Substitutions in a minibinder against the DeaD helicase ATP-binding domain

The target was the ATP-binding domain of the ATP-dependent RNA helicase DeaD from Mycobacterium tuberculosis.

Target sequence: IPALMAGSDVVGLAQTGTGKTAAFAIPMLSKIDITSKVPQALVLVPTRELALQVAEAFGRYGAYLSQLNVLPIYGGSSYAVQLAGLRRGAQVVVGTPGRMIDHLERATLDLSRVDFLVLDEADEMLTMGFADDVERILSETPEYKQVALFSATMPPAIRKLSAKYLHDPFEV

Starting binder sequence: QSFFEKQYEALKKQYEDLAKKLEEAKKNGDDDDDDEEIKRLKAKMEHTKNLMEIAKQIILEEQ

Backbone model:
């Protein structure tokens, strides 16, 4: 936990719970430039429901950070609404892999300034078939970035992902 | 000490370090409010203070 504040990559065997977003929120928000409305932090989650839950948690923090814009990106909803949000600008983007790929392919989402990335419920994202999408999204972010990976289980595929994209991670 | 209390203490240390850097910038003749380094340090301190408030709220919600 202090490792996240110190800038280390983290692998966490995290249970679902009310404190999960809070665990990475402060370190993530401490790393962004709040005055710049371009994506600088990315949270990948397996479902629309979790994306909305995470975005809502960040919205509550907005009571103390009036310049913070958080944008949920997920399938099954209006592309035009999400595009409007991207045009207004957001520092934190939270979403599901499939819809993020859609925005990347249309060049409506630019991840080149992302310097903090969270994979939440990583095992579930692989179970749902998002492995290639997650890899593609990671490839669109800068090589030098802070990564936190949270997963309830550590199957070989998650261990491979961690070894490939996390640098000397602190395990919690 | 809880994990969120450790986050708060880390933010507090960052705030204190920024305050020291601000005082040193002022001593070195950069005490003009329009100085870019002084503006940068003040903005970082304000952001860090706001994050400390968020951390306090998270700690209170856990009690």
């Amino acid at each position: 936990i202090p490792a996240l504040m110190a800038g280390s990559d983290v692998v966490g065997l995290a249970q679902t719970g009310t404190g999960k977003t809070a665990a990475f929120a402060i370190p993530m928000l401490s790393k962004i430039d709040i005055t710049s409305k371009v994506p600088q932090a990315l949270v990948l989650v397996p479902t629309r429901e979790l994306a909305l839950q995470v975005a809502e948690a960040f919205g509550r923090y907005g009571a103390y950070l009036s310049q913070l814009n958080v944008l949920p990106i997920y399938g099954g909803s209006s592309y035009a609404v999400q595009l409007a949000g991207l045009r207004r600008g957001a520092q934190v983007v939270v979403g599901t892999p499939g819809r993020m790929i859609d925005h990347l392919e249309r060049a409506t989402l630019d991840l080149s300034r992302v310097d903090f990335l969270v994979l939440d419920e990583a095992d579930e994202m692989l179970t749902m078939g998002f492995a290639d999408d997650v890899e593609r999204i990671l490839s669109e972010t800068p090589e030098y970035k802070q990564v936190a990976l949270f997963s309830a289980t550590m199957p070989p595929a998650i261990r491979k992902l961690s070894a490939k994209y996390l640098h000397d991670p602190f395990e919690v | 000490q809880s994990f969120f209390e450790k986050q708060y203490e880390a933010l507090k240390k960052q705030y204190e370090d920024l305050a020291k850097k601000l005082e040193e910038a002022k001593k070195n003749g950069d005490d003009d409010d329009d100085d870019e380094e002084i503006k940068r340090l003040k903005a970082k301190m304000e952001h860090t203070k706001n994050l400390m408030e968020i951390a306090k709220q998270i700690i209170l919600e856990e009690q």

All structures and binding effects described here were computed, and only experiments could confirm them.

The first step changed the binder's Phe3 to Leu and Gln7 to Ala, and was predicted to weaken binding. In the first helix, Phe3 had rested against target Ile1 and Ala23, while Gln7 had touched target Pro27 and hydrogen bonded to the Ala23 backbone. The variant could not be placed reliably on the target. Both side chains had shrunk, and either might have cost useful contact. The starting design was kept.

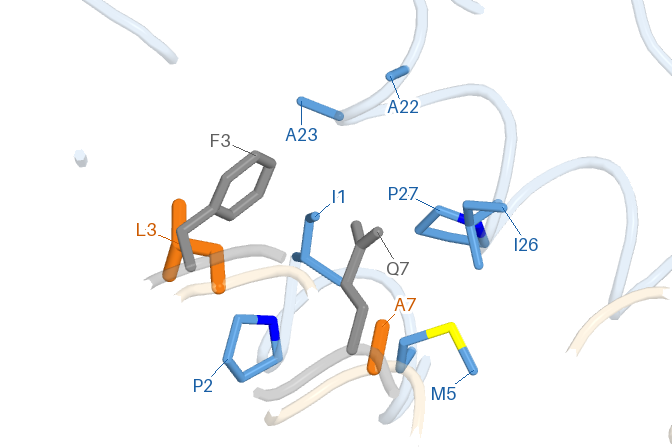
Binder Phe3 to Leu and Gln7 to Ala near target Ile1, Ala23 and Pro27, with old side chains gray, new ones orange and target residues blue. In every panel, a dashed line is a polar contact in that particular model; only those that persist from model to model count as bonds in the text.

Ile54 to Glu, in the binder's second helix, was predicted to be very harmful. The isoleucine had sat among target Ile26, Tyr61, Tyr64 and Leu65, and with glutamate no dependable binding geometry emerged. Burying a charge among these nonpolar and aromatic groups was probably too costly. Ile54 stayed.

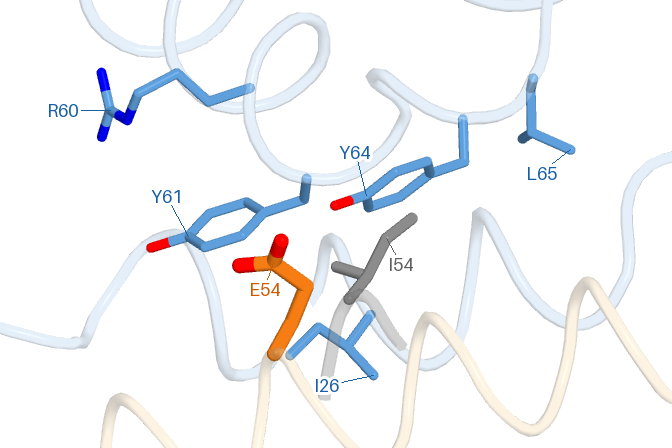
Binder Ile54 to Glu among target Ile26, Tyr61, Tyr64 and Leu65.

The next step, Asn50 to Met, was predicted to be harmless but no improvement. Asparagine had hydrogen bonded to the backbone of target Tyr64 and touched Leu65. Methionine lay against both residues without that bond, and binder Gln57 lost its hold on target Tyr64. These polar contacts thus seemed replaceable. The substitution was not adopted.

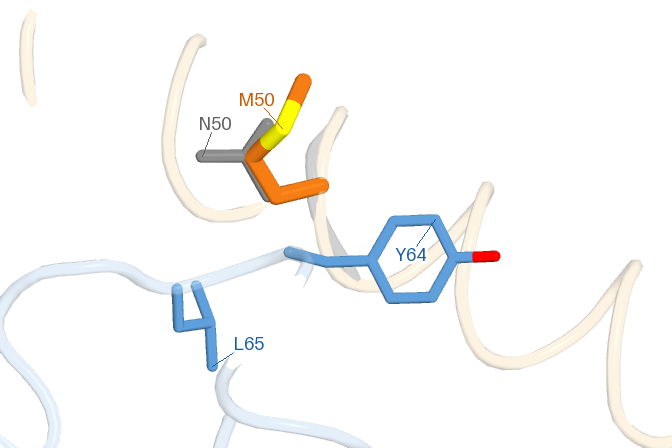
Binder Asn50 to Met beside target Tyr64 and Leu65.

With Phe4 to Val and Ile54 to Thr, the design was expected to be a weaker binder. Phe4 had covered target Ala22 and Ala23, and the variant's position on the target was uncertain. Valine offered less surface, while threonine brought a hydroxyl into the hydrophobic site around target Ile26 and Tyr61. Either could have been responsible, and both were dropped.

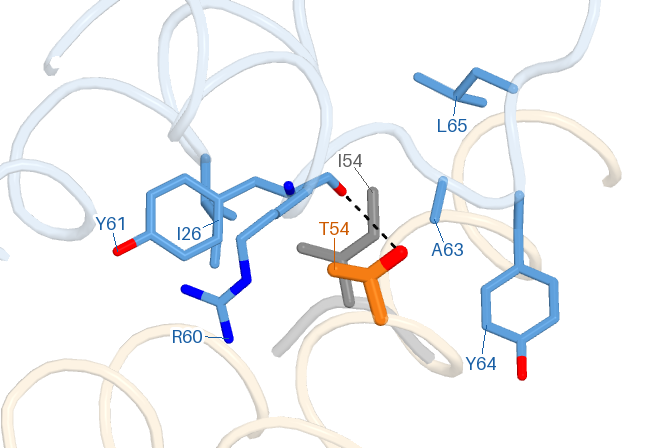
Binder Ile54 to Thr near target Ile26, Tyr61, Tyr64 and Leu65.

Phe3 to Tyr together with His47 to Phe was predicted to leave binding about the same. Tyr3 exchanged contact with target Ile1 for Pro2 and added a hydrogen bond to the Ala23 backbone. Phe47 kept histidine's contacts with target Ile34 and Leu65, but only leaned on target Leu29, whose backbone histidine had hydrogen bonded. Elsewhere, binder Lys44 gained a bond to the target Ile32 backbone and binder Gln57 lost its bond to target Tyr64. Gains and losses may have cancelled, and the pair was set aside.

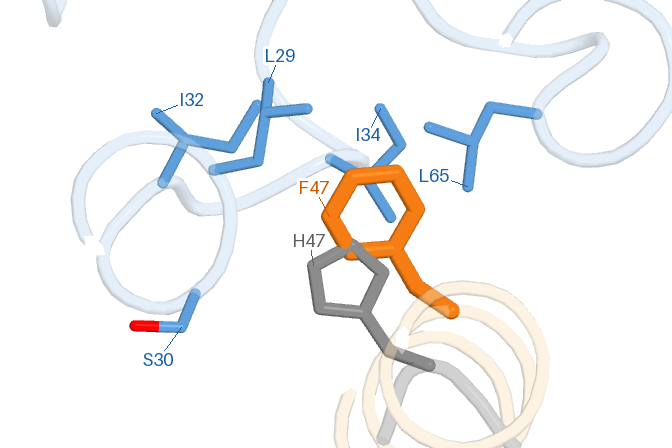
Binder His47 to Phe beside target Leu29, Ile34 and Leu65.

Gln14 to Met was predicted to be neutral. Glutamine had only grazed target Met5, and methionine brushed Met5 and Ser30, apparently too far out to benefit from being more hydrophobic. Binder Gln57 again lost its bond to target Tyr64 at no evident cost. The starting design remained the best design so far.

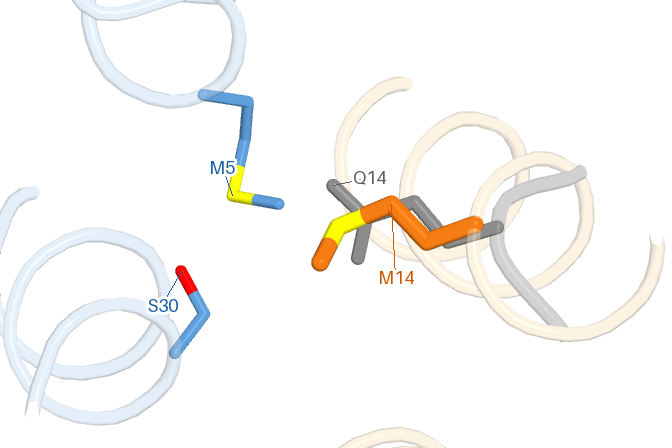
Binder Gln14 to Met near target Met5 and Ser30.

On its own, Phe3 to Tyr was predicted to strengthen binding. The ring stayed on target Ala23, moved from Ile1 to Pro2, and again formed a hydrogen bond to the Ala23 backbone. Binder Gln7 also picked up target Pro2 and Met5. Tyrosine probably suited this spot because it preserved aromatic packing while adding a hydroxyl. The result also implied that His47 to Phe had offset this benefit earlier. The Tyr3 variant became the best design so far.

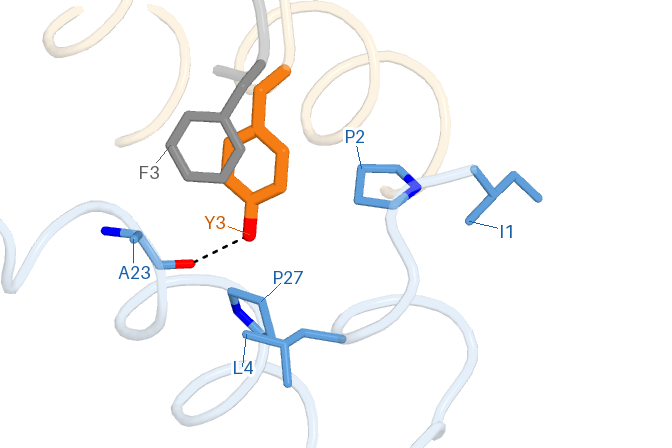
Binder Phe3 to Tyr beside target Ile1, Pro2 and Ala23.

His47 to Met with Ala55 to Ile was predicted to weaken binding greatly, and gave no trustworthy model of the complex. Methionine could not replace histidine's hydrogen bond to the target Leu29 backbone. Ala55 had been just within reach of target Ile26, where a bulkier residue might have caused crowding. The two effects could not be separated, and neither substitution was kept.

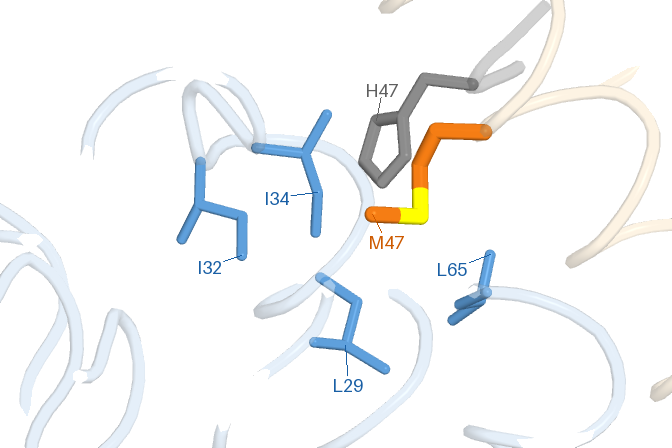
Binder His47 to Met near target Leu29, Ile34 and Leu65.

Changing Glu53 to Gln was predicted to be harmless, with no gain. Both side chains lay against target Tyr64, suggesting that this contact did not depend on the negative charge. Glu53 was retained.

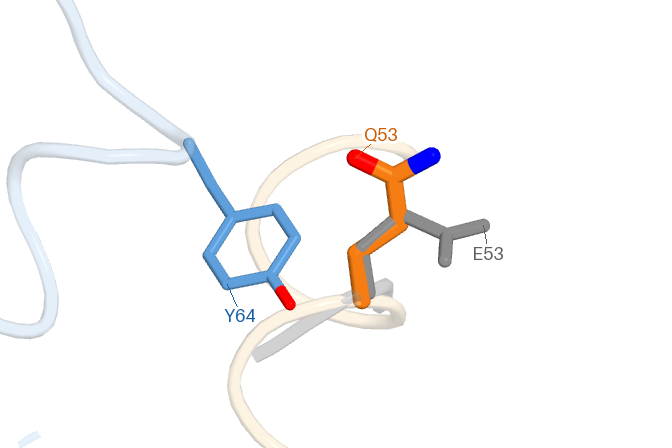
Binder Glu53 to Gln against target Tyr64.

The step combining Gln7 to Val and Asn50 to Gly was predicted to be very helpful. Val7 kept contact with target Pro2 and Met5 and traded Pro27 for Ile26, placing a compact nonpolar group on a nonpolar surface. Binder Phe4 also reached target Ile26, although binder Leu11 left it and binder Ile58 left target Ala22. Gly50 gave up the hydrogen bond to the target Tyr64 backbone and only skimmed Tyr64 and Leu65, perhaps letting the helix settle more comfortably. Neither substitution could be credited alone. Both joined Tyr3 in the best design so far.

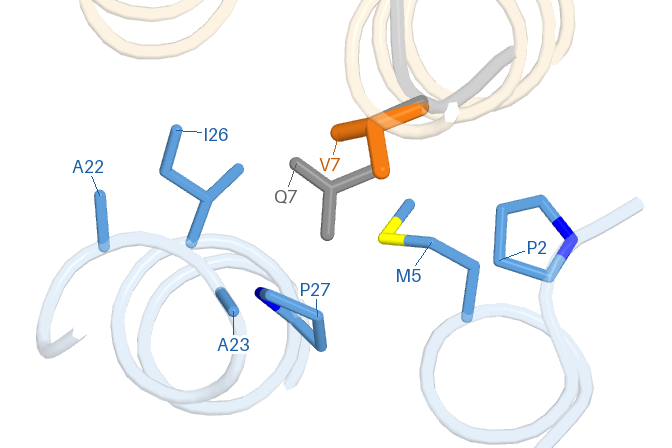
Binder Gln7 to Val near target Pro2, Met5, Ile26 and Pro27.

Leu11 to Pro with Glu46 to Thr was expected to give a much weaker binder. Leu11 had packed against target Met5, whereas Glu46 had hardly reached target Ser66. No reliable bound arrangement was found. Proline lacks the backbone NH that a helix needs, making it the likelier cause, though it was not tested alone. The pair was discarded.

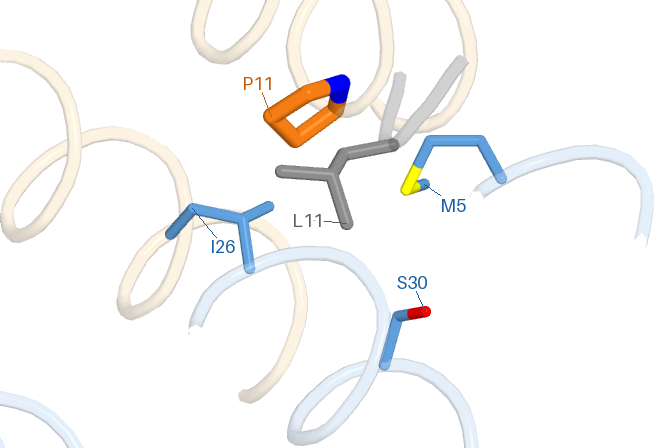
Binder Leu11 to Pro near target Met5, Ile26 and Ser30.

Ala43 to Phe and Gly50 to Tyr were together predicted to be very harmful. Ala43 had lightly touched target Ile34, Thr35 and Gln67, but phenylalanine found no lasting partner. Tyr50 lay on target Tyr61 and Tyr64 and hydrogen bonded to the Arg60 backbone. Meanwhile binder Val7, Leu51 and Glu53 lost target Ile26, Leu65 and Tyr64, respectively. The added bulk may have shifted the binder, and neither substitution was carried forward.

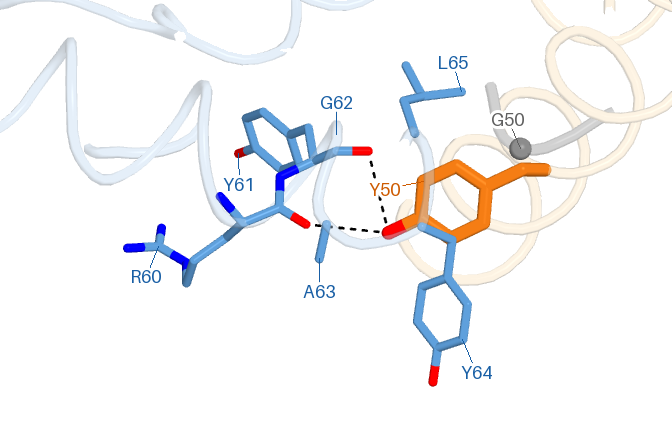
Binder Gly50 to Tyr beside target Arg60, Tyr61 and Tyr64.

Tyr3 to Phe with Gly50 to Leu was predicted to weaken binding sharply, and the binder's placement became uncertain. The first substitution removed the hydroxyl available to the target Ala23 backbone, undoing an earlier predicted gain. The second added a branched side chain next to target Tyr64 and Leu65, which might have compounded the loss. Tyr3 and Gly50 stayed.

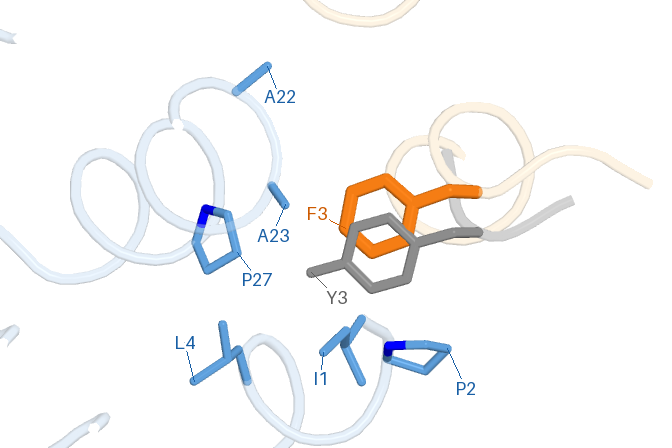
Binder Tyr3 to Phe near target Pro2 and Ala23.

Gly50 to Val alone was predicted to be harmful. Valine made fuller contact with target Tyr64 and Leu65, but binder Leu51 lost Leu65, and binder Glu53 and Ile54 lost Tyr64. It seemed to prop the helix away from the surface its neighbours used. Size alone may not explain this, since flexible methionine had been tolerated in place of asparagine in the starting design. Glycine was kept.

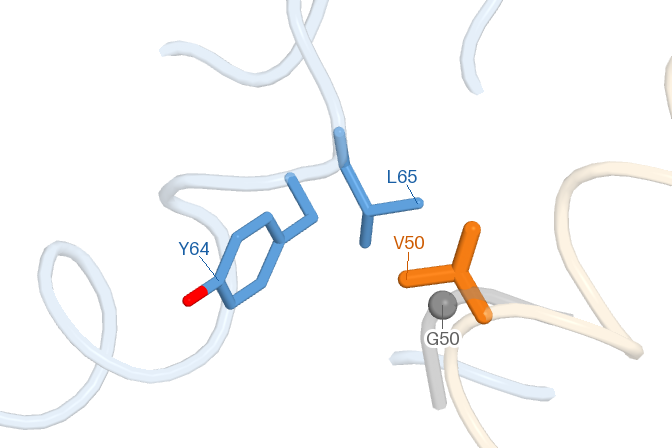
Binder Gly50 to Val against target Tyr64 and Leu65.

With Gln14 to Asp and Leu51 to Met, the design was expected to be a far weaker binder. Asp14 lost glutamine's faint contacts with target Met5 and Ser30. Met51 touched target Ile26, Leu29, Ser30 and Leu65, just as leucine had, and binder Ile58 gained target Ile26 and Tyr61. The contacts did not explain so large a decline. Both substitutions were rejected.

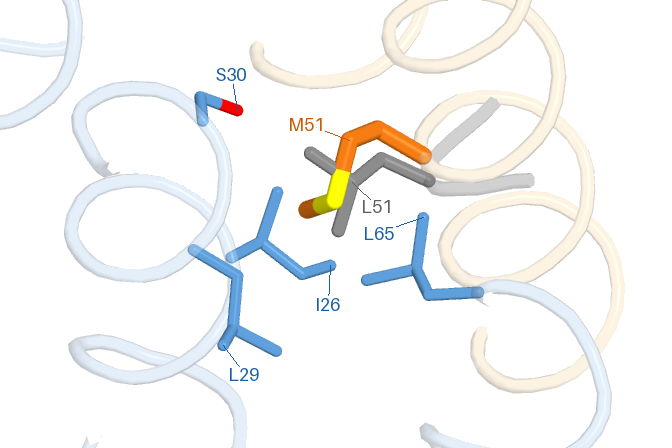
Binder Leu51 to Met among target Ile26, Leu29, Ser30 and Leu65.

Phe4 to Leu with Lys6 to Phe was predicted to weaken binding substantially. Phe4 had spanned target Ala22, Ala23 and Ile26, but leucine reached only Ala22. Phe6 touched target Pro2, as lysine had. Despite some new packing elsewhere, binder Tyr3 lost its hydrogen bond, and binder His47 and Leu51 lost target Ile34 and Leu65, respectively. Removing the ring at position 4 plausibly unsettled the interface, though Phe6 could have contributed. The pair was not kept.

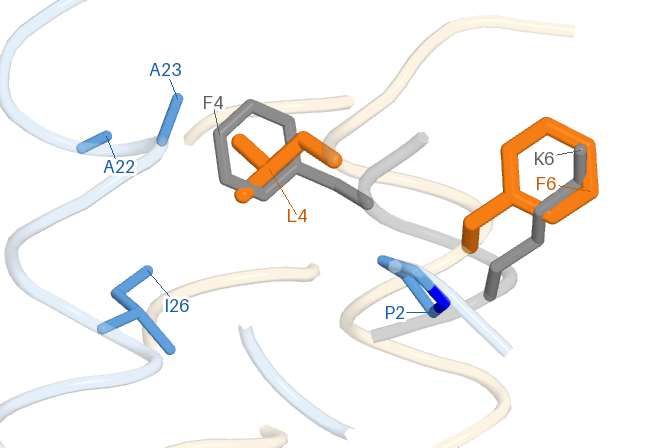
Binder Phe4 to Leu and Lys6 to Phe near target Pro2, Ala22, Ala23 and Ile26.

Phe4 to Ala with Leu11 to His was predicted to be very harmful. Ala4 made no consistent contact with the target, and His11 exchanged leucine's packing on target Met5 for a hydrogen bond to Ser30. Binder Lys6 and Val7 both left target Pro2, and Val7 also left Met5. New contacts, including a hydrogen bond from the binder Ala43 backbone to target Gln67, apparently could not make up for the lost nonpolar packing. Phe4 and Leu11 were retained.

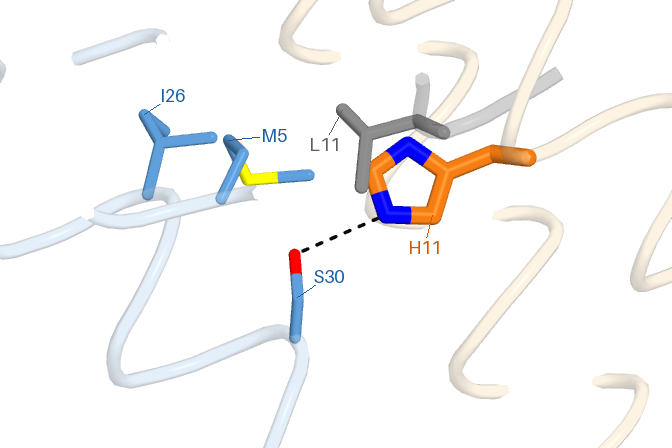
Binder Leu11 to His near target Met5, Ile26 and Ser30.

Lys56 to Ala was predicted to have essentially no effect. Neither residue at this position in the second helix engaged the target steadily, which fitted the outcome. The substitution was not adopted.

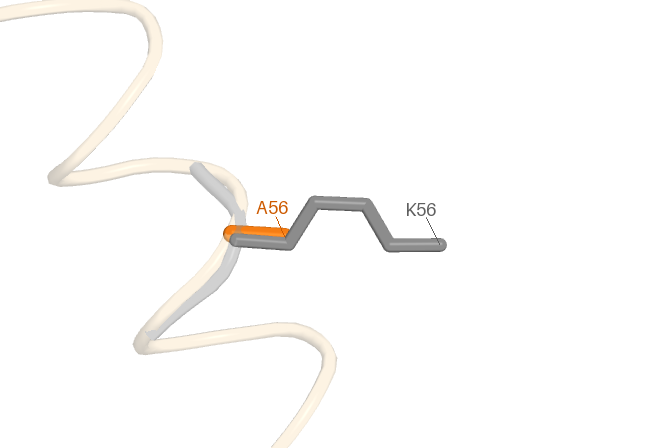
Binder Lys56 to Ala, with no target residue near enough to be drawn.

The best design overall carried Phe3 to Tyr, Gln7 to Val and Asn50 to Gly. It was expected to be a much stronger binder than the starting design, and its interface was modelled with confidence.

Final binder sequence: QSYFEKVYEALKKQYEDLAKKLEEAKKNGDDDDDDEEIKRLKAKMEHTKGLMEIAKQIILEEQ

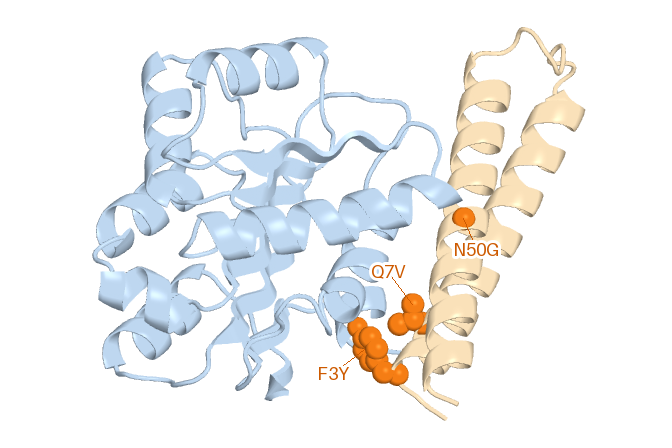
The final complex, with the target pale blue, the binder pale orange and the side chains that differ from the start as orange spheres.

Overall, the predictions favored two intact helices presenting a largely nonpolar face to this target. On the binder's first helix, they favored tyrosine at position 3, packing on target Pro2 and hydrogen bonding to the Ala23 backbone. The best design also had a large aromatic at position 4 over target Ala22, Ala23 and Ile26, a compact hydrophobic residue at 7 against target Pro2, Met5 and Ile26, and Ala10 and Leu11 on target Met5. On the second helix, the predictions favored histidine at 47 for the target Leu29 backbone, glycine over valine at 50, and aliphatic residues at 51 and 54 for the surface formed by target Ile26, Leu29, Tyr61, Tyr64 and Leu65. Binder positions 53 and 56 tolerated the substitutions tried, and position 14 tolerated methionine.

The predictions most clearly disfavored a negative charge at binder position 54 and a branched side chain in place of Gly50. They also argued against shrinking Phe4, putting proline or histidine at 11, and adding bulk at 43 or 55, although those substitutions were only tested in pairs. A new contact offered no predicted advantage when the surrounding hydrophobic packing was lost along with it.